Researcher: A phenylalanine stands out at this site, on a helical stretch with a second phenylalanine beside it and an arginine to either side. The target is an Lcl C-terminal domain-containing protein from Halomonas, and the design is a 68-residue minibinder.

Target sequence: MTSLRPALLLLALAAPMALGSETERFRFPVAGLVVDSAEELVWQRCSLGQAFVEGRCEGEAADVTLAEAETYAEAQSSRDCPWRLPRFFEMRSLMREDNRADVAIDTTAFPDTPRGWYWNQASAGGHSQQDCFVDFAGNGRTRCNMAGEFHVRLVMEQQETTGACRAPGNDR

Starting binder sequence: MSKEKILLAEKEIDRDMKTVMRKLKAEMEDIAKNGASEKSMKKIRWLLDIMEELIEFYIELKKEQAKQ

A model of the two together, with the target as the first chain:
């Protein structure tokens, strides 16, 4: 009686393949939020000015000054849900290299993402000359040293309290 | 730009550079274990593009710091 049946070996091989499927980057456990497993972050699914409604980001994304973006982030932030502007790498990491949509971002995770530049956390105090920005239009692009009004997508570190956090307009 | 803001910007850029370096190291370890692929080559190029962007930011920040 052979203890090495082919079926037993196949079961062992199947377990590693099941573990591979657990590495999906984006998950949606809370309406209007995106859990980013690759970066251990939680994103607001919609941009400032939009609201998450039935799988879409409805409304027009606002273009705001850095001061307005920072005020918005601070107004949304709490100890349990510390929303902030993203760092450049965090925003840049959302740009898809192999894009086939009108915008270079995962549109299942971030539906209705507008064309145009996004603020990141401006360590230089709100002057665009030393900031770099992401625009998801087409294949995506980055540019530094710009002045203007730009879009906002907030982020926070993934935490134990993430499940209690809510997007604007999704207070349930 | 104030001296305090320049120091905060330097810390943020350094944190991002360290993140990119850690990801490059992980990709090289994966290649060593599992071989190179077109996917792994694209990932490395993508990370190197981001690092170049971060280095340019760092250089500009250091130029601003020298004016202080």
């Amino acid at each position: 009686m052979t203890s090495l049946r082919p079926a037993l070996l196949l079961l062992a091989l199947a377990a590693p393949m099941a573990l591979g499927s657990e590495t999906e980057r984006f998950r949606f456990p809370v309406a209007g939020l995106v859990v980013d497993s690759a970066e251990e972050l939680v994103w607001q699914r919609c941009s400032l000015g939009q609201a998450f409604v039935e799988g879409r980001c409805e409304g027009e994304a606002a273009d705001v000054t850095l001061a307005e973006a920072e005020t918005y982030a601070e107004a949304q932030s709490s100890r349990d849900c510390p929303w902030r502007l993203p760092r450049f790498f965090e925003m840049r990491s959302l740009m898809r290299e192999d894009n086939r949509a009108d915008v270079a971002i995962d549109t299942t995770a971030f539906p209705d993402t507008p064309r145009g530049w996004y603020w990141n956390q401006a360590s230089a105090g709100g002057h665009s000359q030393q900031d770099c920005f992401v625009d998801f239009a087409g294949n995506g692009r980055t540019r530094c040293n710009m002045a203007g009004e730009f879009h906002v997508r907030l982020v926070m570190e993934q935490q134990e309290t993430t499940g209690a956090c809510r997007a604007p307009g999704n207070d349930r | 730009m104030s001296k305090e803001k320049i120091l905060l910007a330097e810390k943020e850029i350094d944190r991002d550079m360290k993140t990119v370096m850690r990801k490059l190291k992980a990709e090289m370890e994966d290649i060593a274990k599992n071989g190179a692929s077109e996917k792994s080559m694209k990932k490395i190029r993508w990370l190197l593009d981001i690092m170049e962007e971060l280095i340019e930011f760092y250089i500009e920040l250091k130029k601003e710091q020298a004016k202080q």

How do the two fit together?

Modeller: The structures are computer models and the effects on binding are predicted from them, so neither is measured. The binder presents two helices. The first runs past the target's Arg87 and Phe89, while the second lies across Phe88, Phe89, Arg92 and Ser93, so both helices meet at Phe89.

Researcher: Will I50E, in the second helix, let the binder engage the target more strongly?

Modeller: No, less strongly, by prediction. The binder's Ile50 rests against the target's Phe89 and Arg92, and with glutamate there the model finds no reliable placement. An acid might seem a good partner for arginine, but the likely cost is losing a hydrophobic contact and putting a charge against an aromatic ring. Ile50 stays.

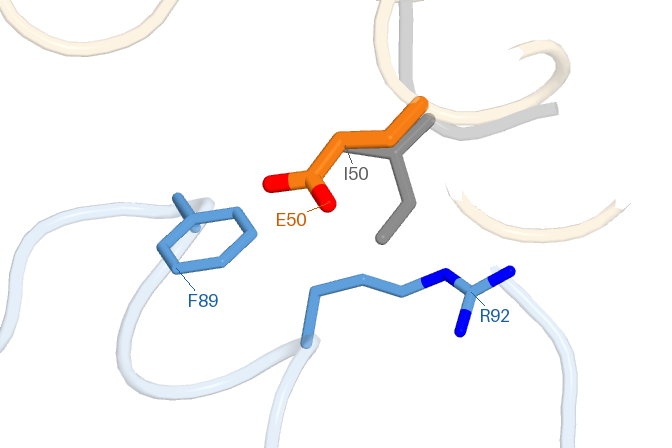
I50E laid onto the earlier design's pose, with the old side chain gray, the new one orange, and the target's Phe89 and Arg92 blue. The close-ups each come from a single predicted structure, whose polar contacts are dashed; the description keeps to bonds found in a majority of the models.

Researcher: Does the K42H mutant lose affinity for the target?

Modeller: No, predicted affinity is preserved. Lys42, in the binder's second helix, has no lasting contact with the target, and histidine only grazes the target's Glu97 and Asp98. The binder's Lys5 also loses touch with the target's Gly125, at no evident cost. Position 42 appears peripheral, and the starting design is kept.

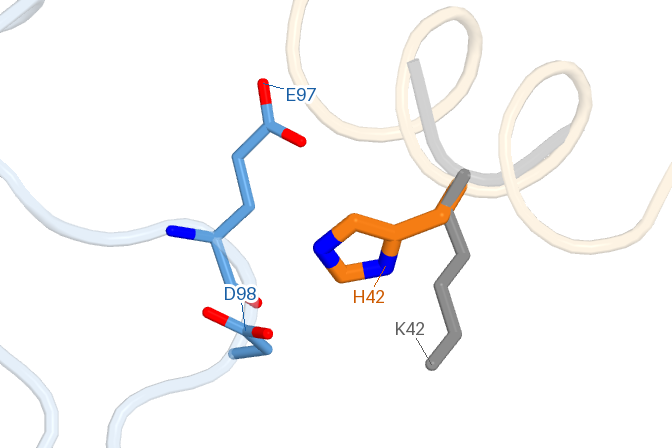
K42H with the target's Glu97 and Asp98.

Researcher: Should W46L go into the affinity-maturation round?

Modeller: No; it is predicted to undermine binding. Trp46, on the binder's second helix, lies against the target's Ser93, and the leucine mutant cannot be placed with confidence. Leucine is still hydrophobic, which suggests that the breadth or reach of the indole ring matters too.

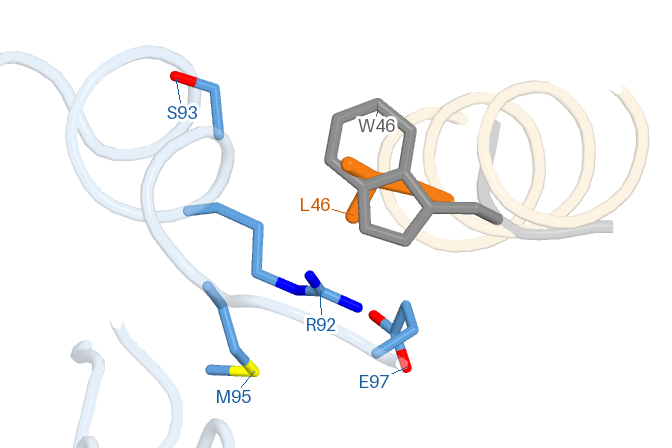
W46L with the target's Arg92, Ser93, Met95 and Glu97.

Researcher: True or false: relative to the best design so far, L54V would favor binding.

Modeller: False; it is expected to disfavor binding. Leu54 extends from the binder's second helix to the target's Phe88, and with valine the bound arrangement is uncertain. Valine is shorter and branches near the backbone, so it may fit the ring poorly, and it is also less suited to a helix.

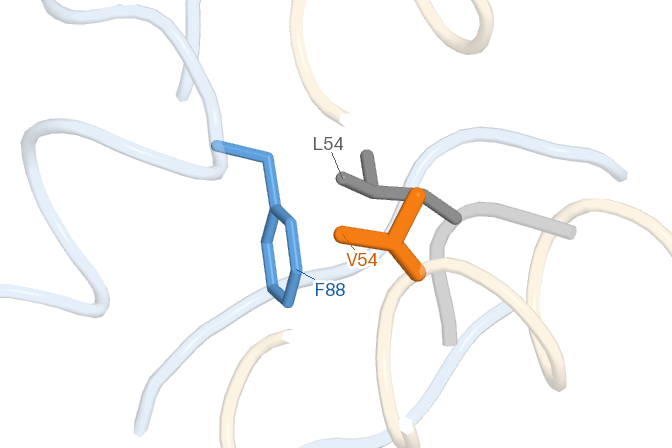
L54V with the target's Phe88.

Researcher: If E60N were made, would binding to the target suffer?

Modeller: No, predicted binding would actually improve, and by a lot. Glu60, in the binder's second helix, has no steady partner, whereas asparagine brushes the target's Gln130, Cys144 and Asn145. The binder shifts: its Asp16 gains a hydrogen bond to the backbone of the target's Phe88, and its Met1 leaves Gln130. Such light contacts at position 60 hardly explain the gain, so removing the charge may let the whole binder settle better. E60N is carried forward.

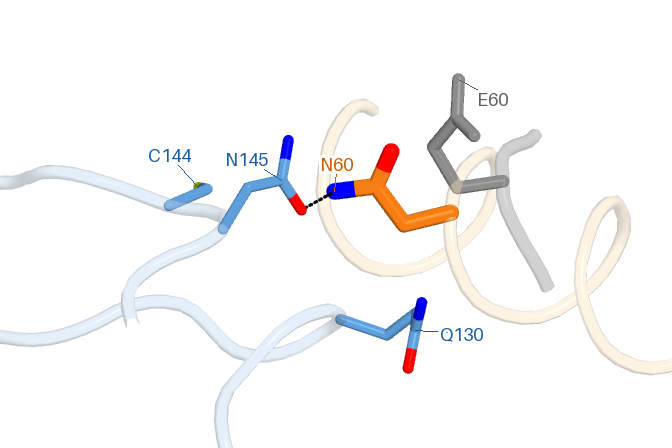
E60N with the target's Gln130, Cys144 and Asn145.

Researcher: On that background, will E12N let the binder engage the target more strongly?

Modeller: No, the modelled binding is weaker. Glu12, in the binder's first helix, lies against the target's Arg87, while asparagine only skims Arg87 and Gln121. The binder moves, and its Asp16 loses the bond to the Phe88 backbone. A longer, negative side chain probably suits that arginine better, so Glu12 stays.

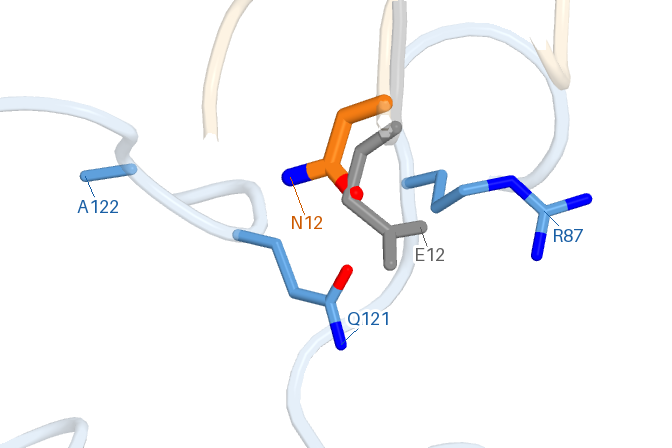
E12N with the target's Arg87, Gln121 and Ala122.

Researcher: Does the W46N mutant lose affinity?

Modeller: Yes, much of the predicted affinity is lost. In the best design so far, Trp46 covers the target's Ser93 and Glu97, and asparagine leaves no dependable model of the complex. Taken with the leucine mutant, this points to a need for a broad surface here, which a small polar side chain cannot supply.

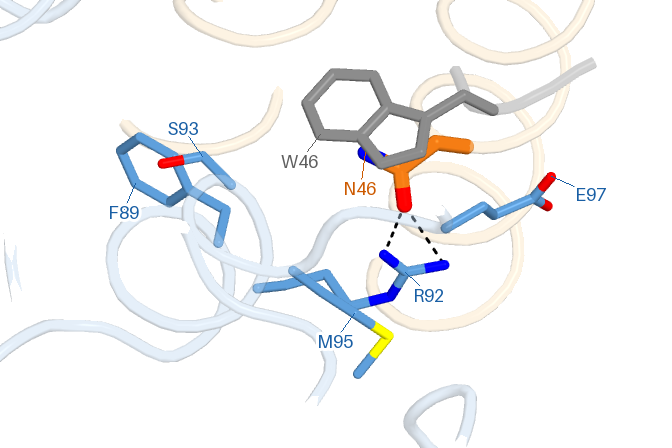
W46N with the target's Phe89, Arg92, Ser93, Met95 and Glu97.

Researcher: Does D16Y belong in the affinity-maturation round?

Modeller: No; the prediction is that it badly undermines binding. Asp16, in the binder's first helix, nestles against the target's Arg87 and Phe89, forms a salt bridge with Arg87, and hydrogen bonds to the backbone of Phe88 and Phe89. The tyrosine mutant has no convincing placement. Its bulky, neutral ring presumably cannot stand in for a compact carboxylate so close to the target's main chain.

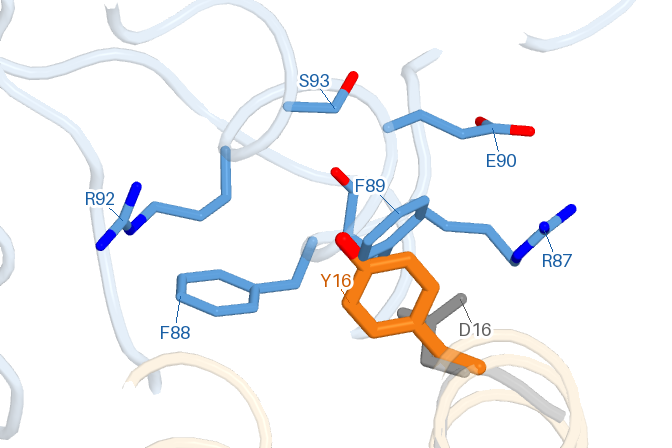
D16Y laid onto the earlier design's pose, with target residues including Arg87, Phe88 and Phe89.

Researcher: True or false: E53Y would favor binding over the best design so far.

Modeller: False; it is computed to disfavor binding strongly. Glu53, on the binder's second helix, touches the target's Phe88 and Thr142, hydrogen bonds to Thr142, and makes a salt bridge with Arg92. With tyrosine, no trustworthy complex emerges. A ring could in principle pair with Phe88, but the lost charge and added bulk probably outweigh that.

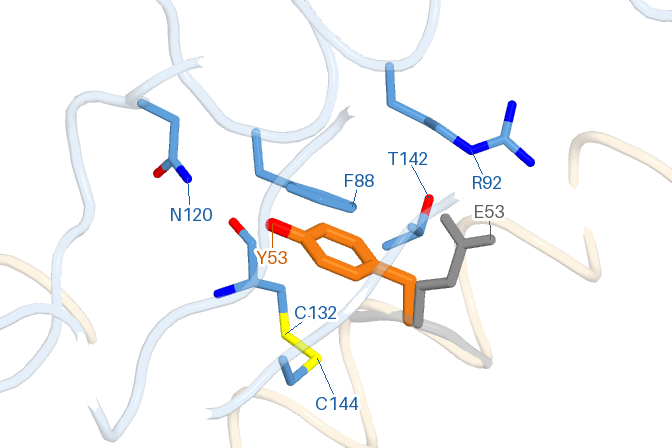
E53Y laid onto the earlier design's pose, with target residues including Phe88, Arg92 and Thr142.

Researcher: If E53N were made instead, would binding suffer?

Modeller: Yes, predicted binding would suffer greatly. Again the binder cannot be positioned reliably. Asparagine is small and polar, so bulk cannot be the only problem at this position. Both replacements give up the charge that pairs with the target's Arg92, a plausible common cause. Glu53 stays.

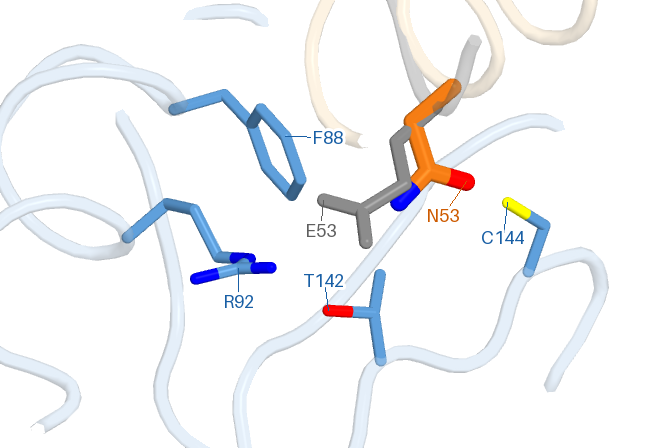
E53N laid onto the earlier design's pose, with the target's Phe88, Arg92, Thr142 and Cys144.

Researcher: Will F57M let the binder engage the target more strongly?

Modeller: Yes, more strongly, according to the prediction. Phe57, in the binder's second helix, contacts the target's Phe88, Ala122, Gln130, Asp131 and Cys132. Methionine keeps only Phe88 and Cys132, and as the binder shifts, its Asp16 gives up the bond to the Phe88 backbone. The contacts alone don't explain the improvement, though a flexible hydrophobic chain may fit more comfortably than a rigid ring. F57M joins E60N in the best design so far.

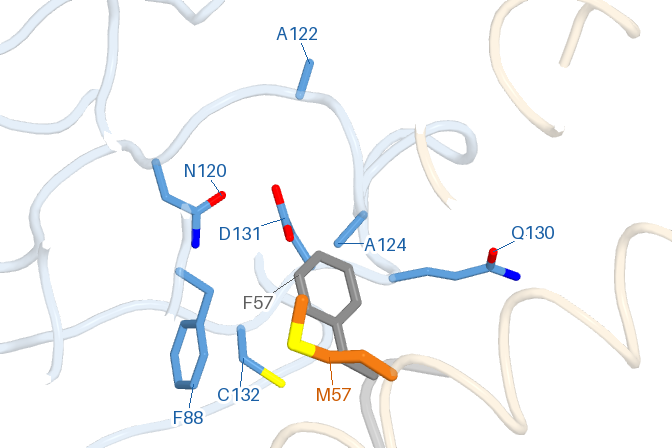
F57M with target residues including Phe88, Ala122, Gln130, Asp131 and Cys132.

Researcher: Does the V20L mutant lose affinity for the target?

Modeller: Yes, the computed loss is large. Val20, in the binder's first helix, sits against the target's Phe89, and so does leucine, so the contacts offer no explanation. One possibility is that the space is snug and the longer side chain disturbs the fit around the ring. Val20 is kept.

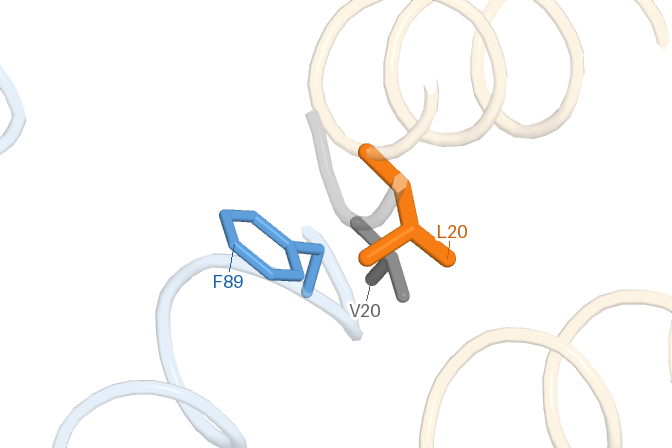
V20L with the target's Phe89.

Researcher: With Met57 now in the binder, should E53N go into the affinity-maturation round?

Modeller: No; it is still expected to undermine binding. This time the mutant can be placed, and Asn53 retains the contact with the target's Phe88 and the hydrogen bond to Thr142. It loses the packing against Thr142 and the salt bridge with Arg92, which supports the idea that hydrogen bonding cannot replace glutamate's charge and length.

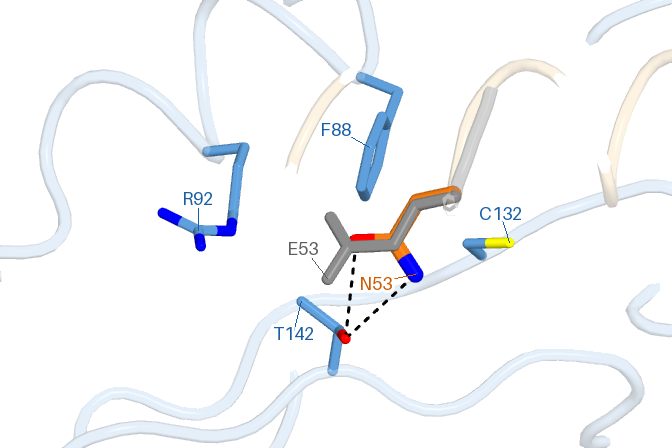
E53N with the target's Phe88, Arg92, Cys132 and Thr142.

Researcher: True or false: relative to the best design so far, E64A would favor binding.

Modeller: False; predicted binding is about the same. Glu64, near the end of the binder's second helix, scarcely reaches the target's Gln130, and alanine rests against that same residue. The acid seems to contribute little at this edge of the interface. The mutation is not carried forward.

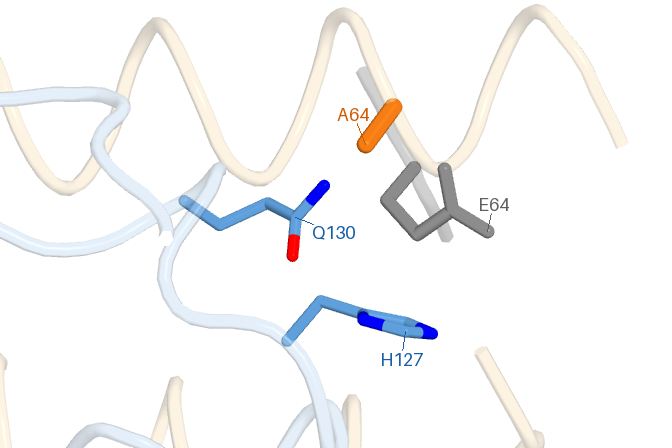
E64A with the target's His127 and Gln130.

Researcher: If L54W were made, would binding suffer?

Modeller: Yes, modelled binding would suffer severely. The binder's Leu54 fits against the target's Phe88, while tryptophan yields no credible bound arrangement, perhaps because the indole crowds the interface. Since the smaller valine also falls short, the position appears to need leucine's size and shape as well as its hydrophobicity.

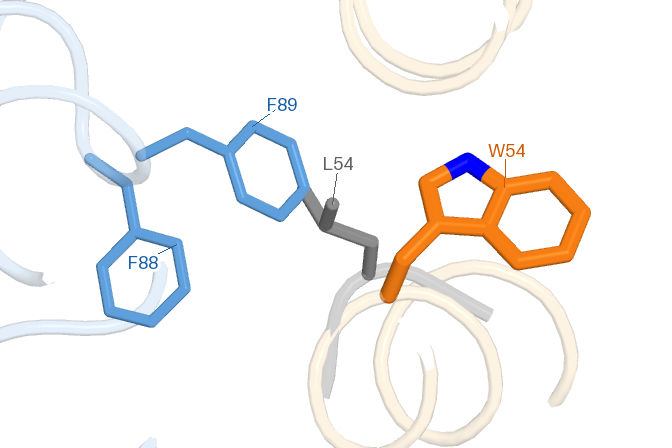
L54W with the target's Phe88 and Phe89.

Researcher: Will D16A let the binder engage the target more strongly?

Modeller: No, far less strongly, by prediction. In the best design so far, Asp16 has its salt bridge with the target's Arg87 and its hydrogen bond to the Phe89 backbone. Alanine's side chain can make neither, and the mutant's placement is uncertain. With small and large replacements both faring badly, the missing carboxylate is the likely reason.

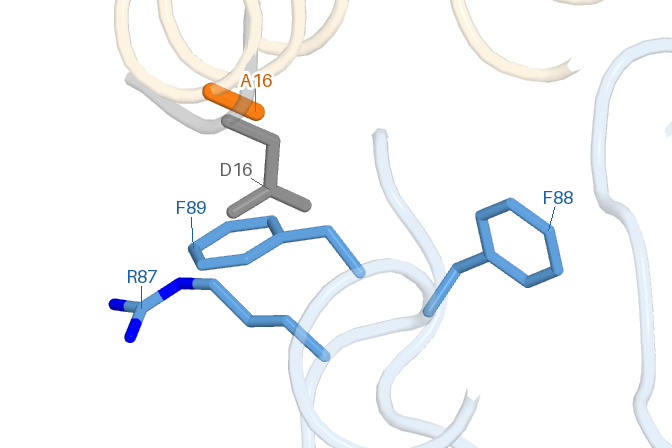
D16A with the target's Arg87, Phe88 and Phe89.

Researcher: Which design comes out best overall?

Modeller: The one carrying E60N and F57M. It is predicted to bind far better than the start, and its interface is modelled with confidence.

Final binder sequence: MSKEKILLAEKEIDRDMKTVMRKLKAEMEDIAKNGASEKSMKKIRWLLDIMEELIEMYINLKKEQAKQ

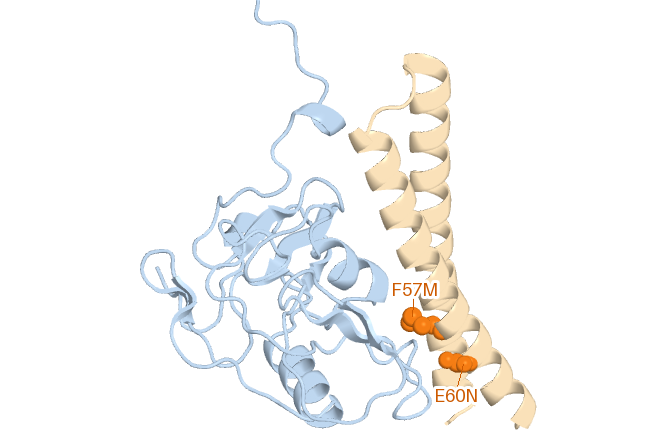
The whole final complex, with the target pale blue, the binder pale orange, and the side chains changed by F57M and E60N as orange spheres.

Researcher: What does this target want from a binder?

Modeller: The predictions favor closely fitted hydrophobic side chains around the target's two phenylalanines: the binder's Val20 and Ile50 against Phe89, and its Leu54 and Met57 against Phe88, with Met57 also reaching Cys132. Beside these, they favor the broad ring of the binder's Trp46 over the target's Ser93 and Glu97.

They also favor acids facing the flanking arginines. The binder's Asp16 pairs with the target's Arg87 and bonds to the Phe89 backbone, with Glu12 also lying against that arginine, while the binder's Glu53 pairs with Arg92 and bonds to Thr142. At binder position 60, however, neutral asparagine is much preferred to glutamate. Positions 42 and 64 tolerate the replacements tried.

The changes to avoid in the binder, on these predictions, are removing the acids at 12, 16 or 53, putting an acid at 50, shrinking Trp46, enlarging Val20, and making Leu54 either smaller or larger.